Substitutions in an antibody against a DUF427 domain-containing protein

The target is a DUF427 domain-containing protein: MSDTTAERTHSVTTEPAVHRVRVLAGDQVLADSTRAVVLHETNHADRYYLPREDVNWDLLQETSSASHCPVKGDADDYWSLKSDPDTDVAWSYPTPFDYLQSIAGHVAFYSERVQVDAAELLPR

The starting antibody Fv, with VH and VL each numbered sequentially, is: VH: QVQLVQSGAEVKKPGSSVKVSCKASGYTFNSYAISWVRQAPGQGLEWIGGIFVINGTTNYNAKFQGRVTITVDKSTTTAYMELSSLRSEDTAVYFCARVEIKPDYYYIDVWGQGTTVTVSS VL: DIQMTQSPSSLSASVGDRVTITCKASQSISYDLAWYQQKPGKAPKFLIYAAYMLASGVPDRFSGSGSGTDFTLTISSLQPEDFATYFCQQSYILPWTFGQGTKLEIK

Predicted starting complex, target first:
């Protein structure tokens, strides 16, 4: 597929998520929001950025992790589950590049590590 | 210390299968993915496929689709790659590799020592 | 599949030299480029991710640059332990693909 695909311009865009977004670890609800911002990035899975007030902070603890994205800025805030403190499950860009102010200070969760439900994004 | 320790060298006949193991230690196994990469003698590196440990989701290079199976055993923190219908061009060193998962990208950060697989009649 | 082409295929240099290795992708891969070092008979060693982010424990004489299709690995002052083969790798589109390698030999 990739050998026959026309070259694509890399883009990063955001828009308000149109559906309720819930984030779960097993039977625990880590976050539940109707105000999420979905970030679309070419050839990357969508990431849902939730307002901090919609996160269940009683289940999370800060970690010392940090990362840099060349097109988004610094993800300086990370969290793990209190029940599994060695594995980050969430991050935030507190001061992203100007074009991404819509996600500034919002919290995203690793769909690789926890369940992120935005109902109409589930296949079938 | 993070380690990926692979099973020993294998000599196989064409048409047979090989299953290589990759024992992970020193880190939280579920937090990462595992990729398999091979290197034929005197050649570059070729990505075979990978698996997200926590949920078992696999991705395979189409070149190997249908003859490769990648699995994990969480209880022993071990990944496996099985390649069937072996041919002489499958002669290579097979590496397992840990894939770091970041918000915006993935990268291989730790490699196993490699397992030599020789396919000859 | 995205082809990754490295230049040069091999190169001779002396300790203390500045060395530049290039990697060209057959289509844009944005920033999704890593660099690895491999010594004979050993597994690759991780050097750089996201085109220019230095891996933990890698000396700062190593640096990466580029985006889109053209990428560069630079070693500012070669040390004896730097003689090895270097590979770039894209993680933008499956299957992930590697450059053919650049062998850096002592002059």
């Amino acid at each position: 597929m990739s050998d026959t695909t026309a070259e694509r311009t890399h883009s990063v865009t955001t828009e308000p998520a149109v559906h309720r977004v819930r984030v779960l670890a097993g039977d625990q609800v880590l976050a539940d929001s109707t105000r999420a911002v979905v970030l679309h990035e070419t050839n990357h899975a969508d990431r849902y950025y939730l307002p901090r007030e919609d996160v269940n902070w009683d289940l999370l603890q800060e970690t010392s992790s940090a990362s840099h994205c060349p097109v988004k800025g610094d993800a300086d805030d990370y969290w793990s589950l209190k029940s599994d403190p060695d594995t980050d499950v969430a991050w935030s860009y507190p001061t992203p590049f100007d074009y991404l102010q819509s996600i500034a200070g919002h919290v995203a969760f690793y769909s690789e590590r926890v369940q992120v439900d935005a109902a109409e994004l589930l296949p079938r | 210390q993070v380690q990926l320790v692979q099973s020993g060298a294998e000599v196989k006949k064409p048409g047979s299968s090989v299953k290589v193991s990759c024992k992970a230690s020193g880190y939280t196994f579920n937090s990462y993915a595992i990729s398999w990469v091979r290197q034929a003698p005197g050649q570059g590196l070729e990505w075979i496929g990978g698996i997200f440990v926590i949920n078992g989701t696999t991705n395979y290079n189409a070149k190997f689709q249908g003859r490769v199976t990648i699995t994990v055993d969480k209880s022993t923190t071990t990944a496996y790659m099985e390649l069937s219908s072996l041919r002489s061009e499958d002669t290579a060193v097979y590496f397992c590799a840990r894939v770091e998962i970041k918000p915006d990208y993935y990268y291989i950060d730790v490699w196993g020592q490699g397992t030599t697989v020789t396919v000859s009649s | 599949d995205i082809q990754m082409t490295q230049s040069p295929s091999s190169l001779s240099a002396s300790v203390g030299d500045r060395v530049t290795i290039t990697c060209k992708a057959s289509q844009s891969i944005s920033y999704d480029l890593a660099w690895y070092q491999q010594k004979p008979g050993k597994a690759p060693k991780f050097l750089i991710y996201a085109a220019y982010m230095l891996a933990s424990g890698v000396p700062d004489r190593f640096s990466g640059s580029g985006s889109g299709t053209d990428f560069t690995l630079t070693i500012s002052s070669l040390q004896p332990e730097d003689f090895a083969t270097y590979f770039c790798q894209q993680s933008y589109i499956l299957p992930w693909t590697f450059g053919q390698g650049t062998k850096l030999e002592i002059k």

All structures here are modeled, and the binding effects estimated from them have not been tested in the lab.

Round 1 makes two substitutions, VH G56->V and VL Y52->F, and predicted affinity is higher. Losing its hydroxyl costs VL 52 a hydrogen bond to target H68, but the ring still rests against H68 and P70. VH 56 makes no lasting contact before or after, while VH T28 gains a hydrogen bond to target T87 and VH S31 settles against target R113. The contacts don't reveal which substitution helps. Both carry forward in the current lead.

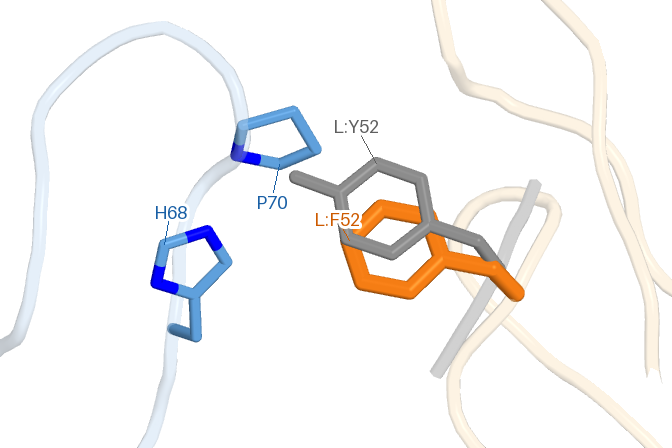
VL Y52->F beside target H68 and P70, with the old side chain gray, the new one orange and target residues blue. Only one of the repeated predictions is pictured each time, with dashes for its possible hydrogen bonds; the description keeps to bonds found in a majority of the models.

Round 2 pairs VL S30->E with VL Y31->F, for a predicted loss. Position 30 touches target H10 either way. Phenylalanine at 31 stays against target P70 and V71, but gives up tyrosine's hydrogen bond to E41 and its contact with C69. The missing hydroxyl is a plausible cause, though the added negative charge could also matter.

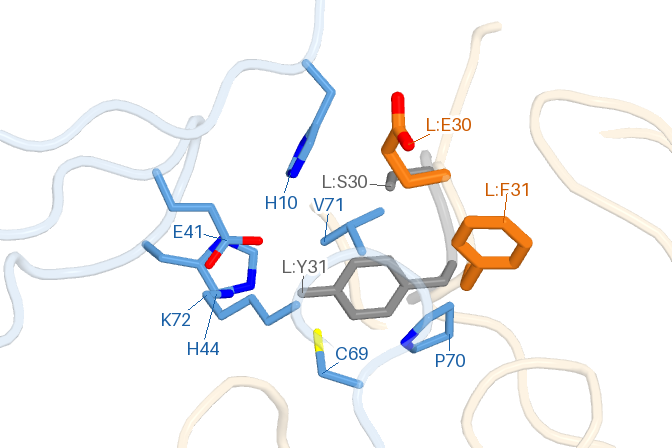
VL S30->E and Y31->F near target H10, E41, C69, P70 and V71.

In round 3, VL D32->R brings a predicted gain. The aspartate only grazes target H44, whereas arginine forms a salt bridge with target E41 and hydrogen bonds to the backbone of T42 and N43. VH D104 loses a backbone hydrogen bond to target H44. Because target E41 also sits close to the acidic VH D104, a positive charge here may ease their repulsion. This variant becomes the current lead.

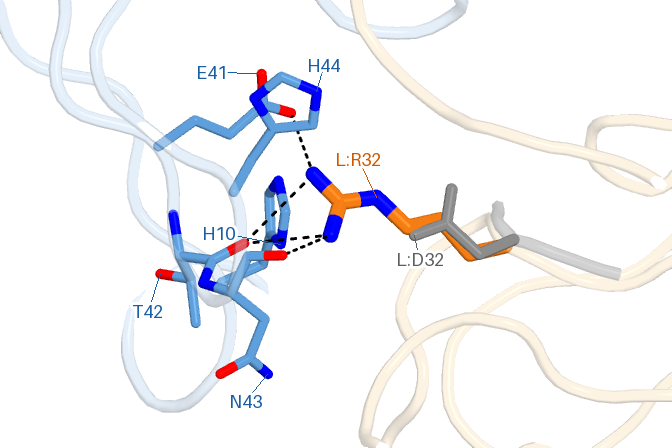
VL D32->R with target E41, T42, N43 and H44.

Round 4 tries VH T28->N and VH I101->W, and predicted affinity is lower. Position 28 switches its hydrogen bond from target T87 to D84. Tryptophan keeps isoleucine's contacts with target Y110 and E112, reaches R113 and adds a hydrogen bond to E112. However, VH K102 loses its backbone hydrogen bond to target R47, and VH P103 leaves target Y110. The bulky ring may win its contacts by displacing its CDR-H3 neighbors.

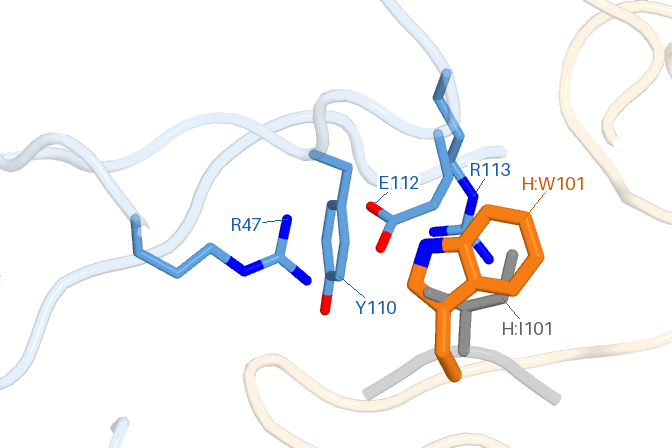
VH I101->W among target R47, Y110, E112 and R113.

With VH S31->M and VH F52->I in round 5, predicted affinity is about the same. Methionine retains the contacts with target R113 and extends to T87 and V89, while isoleucine loses the phenylalanine's contact with target E112. VH D104 also drops its hydrogen bond to target Y93. These changes may offset one another, and the current lead stays.

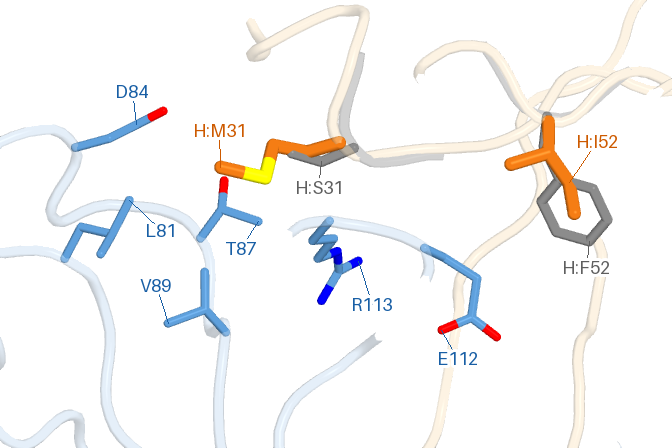
VH S31->M and F52->I with target T87, V89, E112 and R113.

Round 6, VL S28->G, leaves predicted affinity essentially unchanged. Serine lies against target T9 and hydrogen bonds to it, while glycine merely brushes target E7. That bond seems to be worth little, perhaps because water serves the target loop equally well. The substitution is not kept.

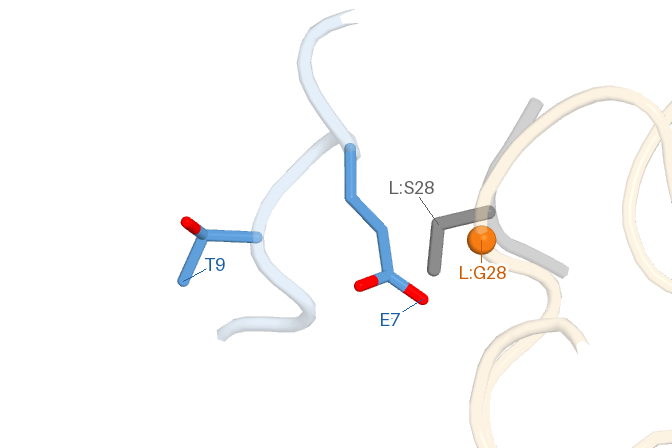
VL S28->G near target E7 and T9.

Round 7 tests VH P103->F, and the result is a predicted loss. Proline fits against target W91 and Y110 and makes a backbone hydrogen bond to R47. Phenylalanine instead touches target S67 and makes its backbone bond to Y110. Next door, VH K102 also loses its bond to target R47. Proline's compact, rigid ring probably holds CDR-H3 in a shape that suits this surface.

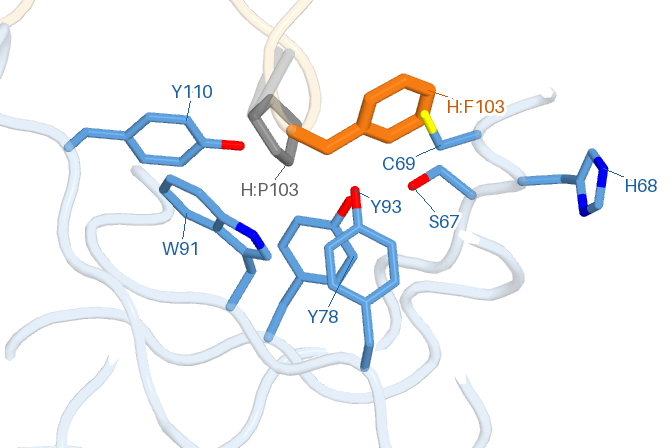
VH P103->F with target S67, Y78, W91 and Y110.

Round 8 combines VH T28->H and VL S28->T, with no clear change in predicted affinity. Histidine exchanges the hydrogen bond to target T87 for contact with D86. The new VL threonine touches target R8 and T9 but lacks serine's hydrogen bond to T9. Neither bond appears essential, and neither substitution carries forward.

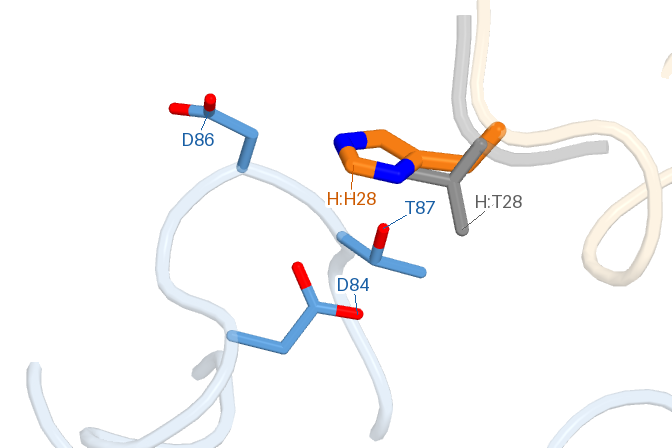
VH T28->H beside target D84, D86 and T87.

In round 9, VH I101->L and VH Y106->S leave predicted affinity roughly level. Leucine only skims target Y110 and R113, where isoleucine sits against Y110 and E112. Serine loses both the tyrosine's packing and its hydrogen bond to target E112. New contacts elsewhere may compensate, including VH K102 against target S67 and a backbone hydrogen bond from VH P103 to target H44. The current lead is retained.

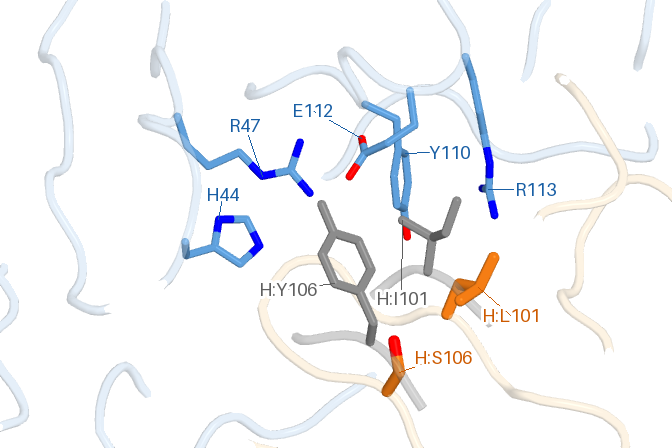
VH I101->L and Y106->S with target H44, Y110, E112 and R113.

Round 10 introduces VH T28->Y and VL F52->V, and predicted affinity comes out lower. Tyrosine trades the hydrogen bond to target T87 for contact with D86, while valine loses the ring's contacts with target H68 and P70. Since a similar trade at VH 28 is tolerated in round 8, removing the VL aromatic ring is the likelier cause.

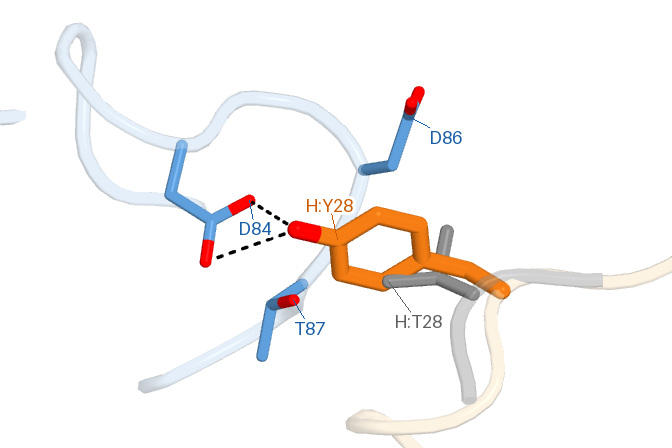
VH T28->Y near target D84, D86 and T87, with the old binder overlaid on the new pose.

Round 11 makes the single substitution VH D104->L, at a large predicted loss. Aspartate forms a salt bridge with target K72, hydrogen bonds to Y93 and lies against C69 and K72. The leucine variant cannot be placed reliably on the target, so its contacts are unknown. Leucine can make neither polar interaction, which suggests that they far outweigh any repulsion between the aspartate and target E41.

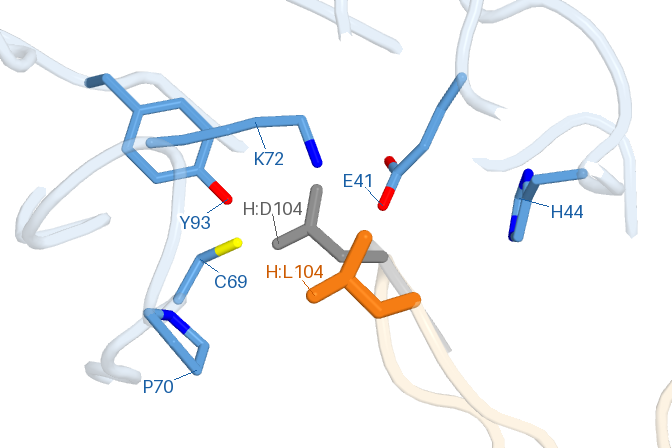
VH D104->L with target E41, C69, K72 and Y93.

Round 12 combines VH Y32->W with VL R32->G, and predicted affinity is much lower. Tryptophan rests on target T87 and R113, where tyrosine hardly reaches R113. Glycine gives up the salt bridge to target E41 and the bonds to the T42 and N43 backbone. Given round 3, the missing arginine probably explains much of the drop, although VH E100 also loses a salt bridge to target R113.

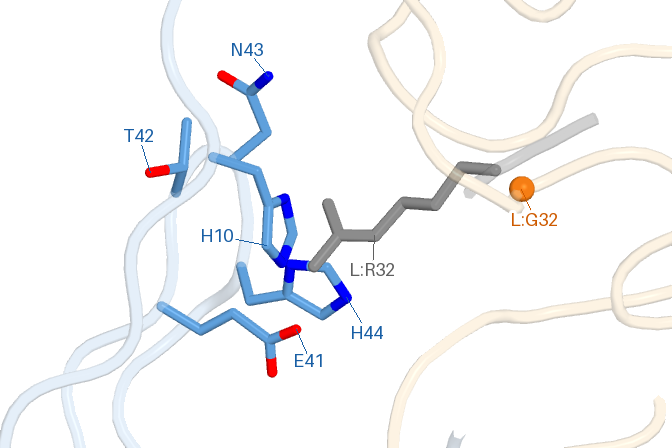
VL R32->G with target E41, T42, N43 and H44.

In round 13, VH S31->A and VH N55->F give a predicted gain. Alanine keeps serine's packing and backbone hydrogen bond with target R113. Asparagine at 55 has no stable partner, but phenylalanine lies against target V114 and Q115, and VH Y106 now touches target H44. The surface newly covered by the ring is the likelier source of the gain, though neither substitution is tested alone. Both join the current lead.

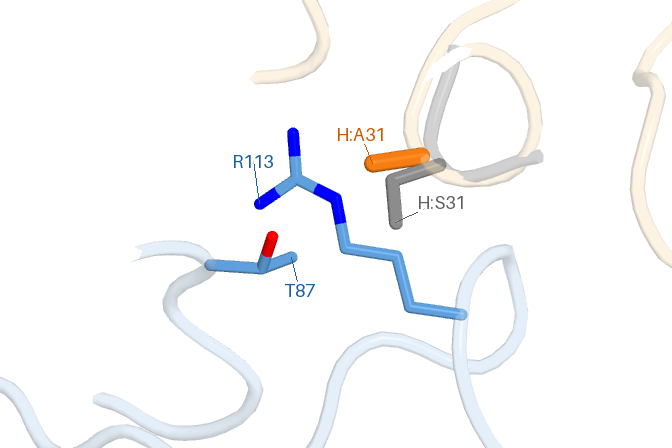
VH S31->A beside target T87 and R113.

Round 14 tries VL S30->M, and predicted affinity holds about steady. Methionine touches target H10 just as serine does, so its length adds no partner and it is not kept. VL Y31 loses its hydrogen bond to target E41 and its contact with V71 at no evident cost, a caution against blaming round 2 on that bond alone.

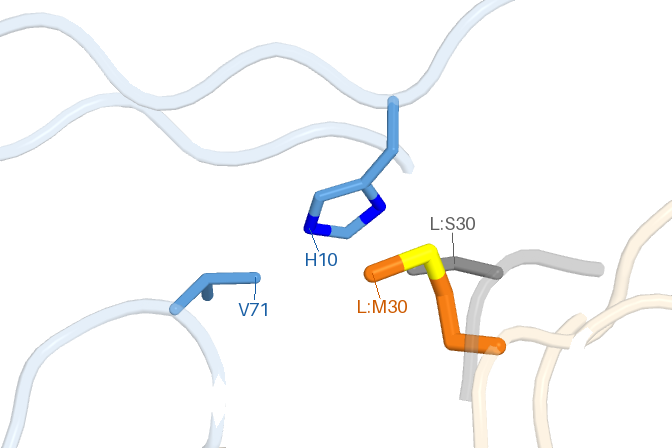
VL S30->M near target H10 and V71.

Round 15 pairs VH I101->L with VH D104->N, and predicted affinity is lower. Leucine stays against target E112 and swaps packing for a backbone hydrogen bond at Y110. Asparagine hydrogen bonds to target E41 and K72, but loses the K72 salt bridge, the Y93 bond and the C69 contact. With leucine tolerated in round 9, the missing charge at VH 104 is the main suspect, consistent with round 11.

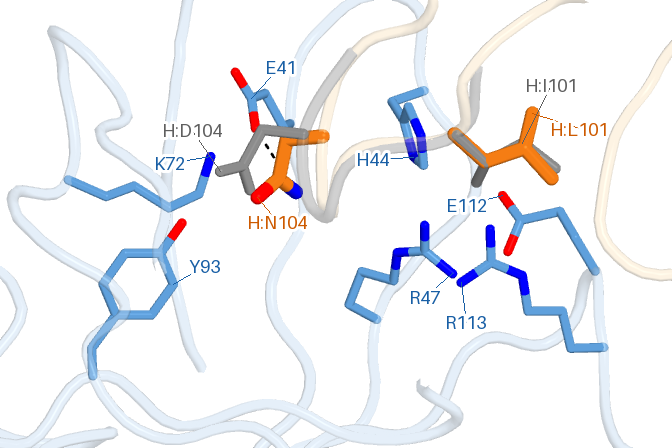
VH D104->N and I101->L with target E41, K72, Y93 and E112.

The best design overall comes from round 13, with much higher predicted affinity than the start and a confidently modeled interface. It carries VH S31->A, N55->F and G56->V, plus VL D32->R and Y52->F: VH: QVQLVQSGAEVKKPGSSVKVSCKASGYTFNAYAISWVRQAPGQGLEWIGGIFVIFVTTNYNAKFQGRVTITVDKSTTTAYMELSSLRSEDTAVYFCARVEIKPDYYYIDVWGQGTTVTVSS VL: DIQMTQSPSSLSASVGDRVTITCKASQSISYRLAWYQQKPGKAPKFLIYAAFMLASGVPDRFSGSGSGTDFTLTISSLQPEDFATYFCQQSYILPWTFGQGTKLEIK

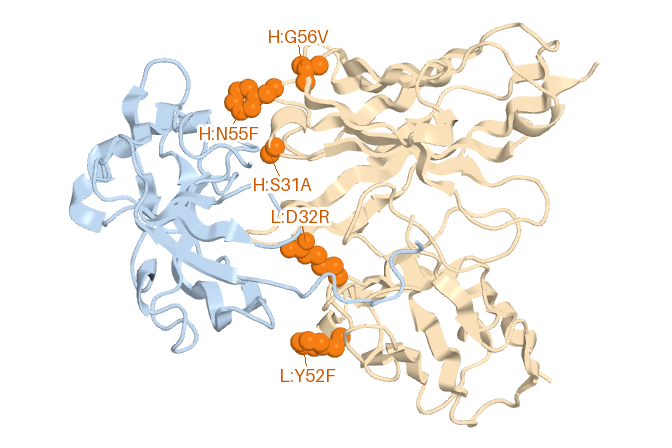
The final complex, with the target pale blue, the binder pale orange and side chains that differ from the start shown as orange spheres.

Against this target, the predictions favor complementary charges above all: aspartate at VH 104 for target K72 and Y93, and arginine at VL 32 for target E41 and the adjoining backbone. They also favor proline at VH 103 against target W91 and Y110, and a medium-sized aliphatic residue at VH 101. Aromatic rings appear useful at VL 52, by target P70, and at VH 55, by target V114 and Q115, although that evidence comes from paired substitutions. VH 28 and 31 and VL 28 and 30 each tolerate some variation.

The models argue against neutralizing either key charge, crowding VH 101 or 103 with a large ring, or shrinking VL 52. They also disfavor combining glutamate at VL 30 with phenylalanine at VL 31. Extra contacts seem most likely to raise predicted affinity when they leave the two key salt bridges and the fit of CDR-H3 against target R47 intact.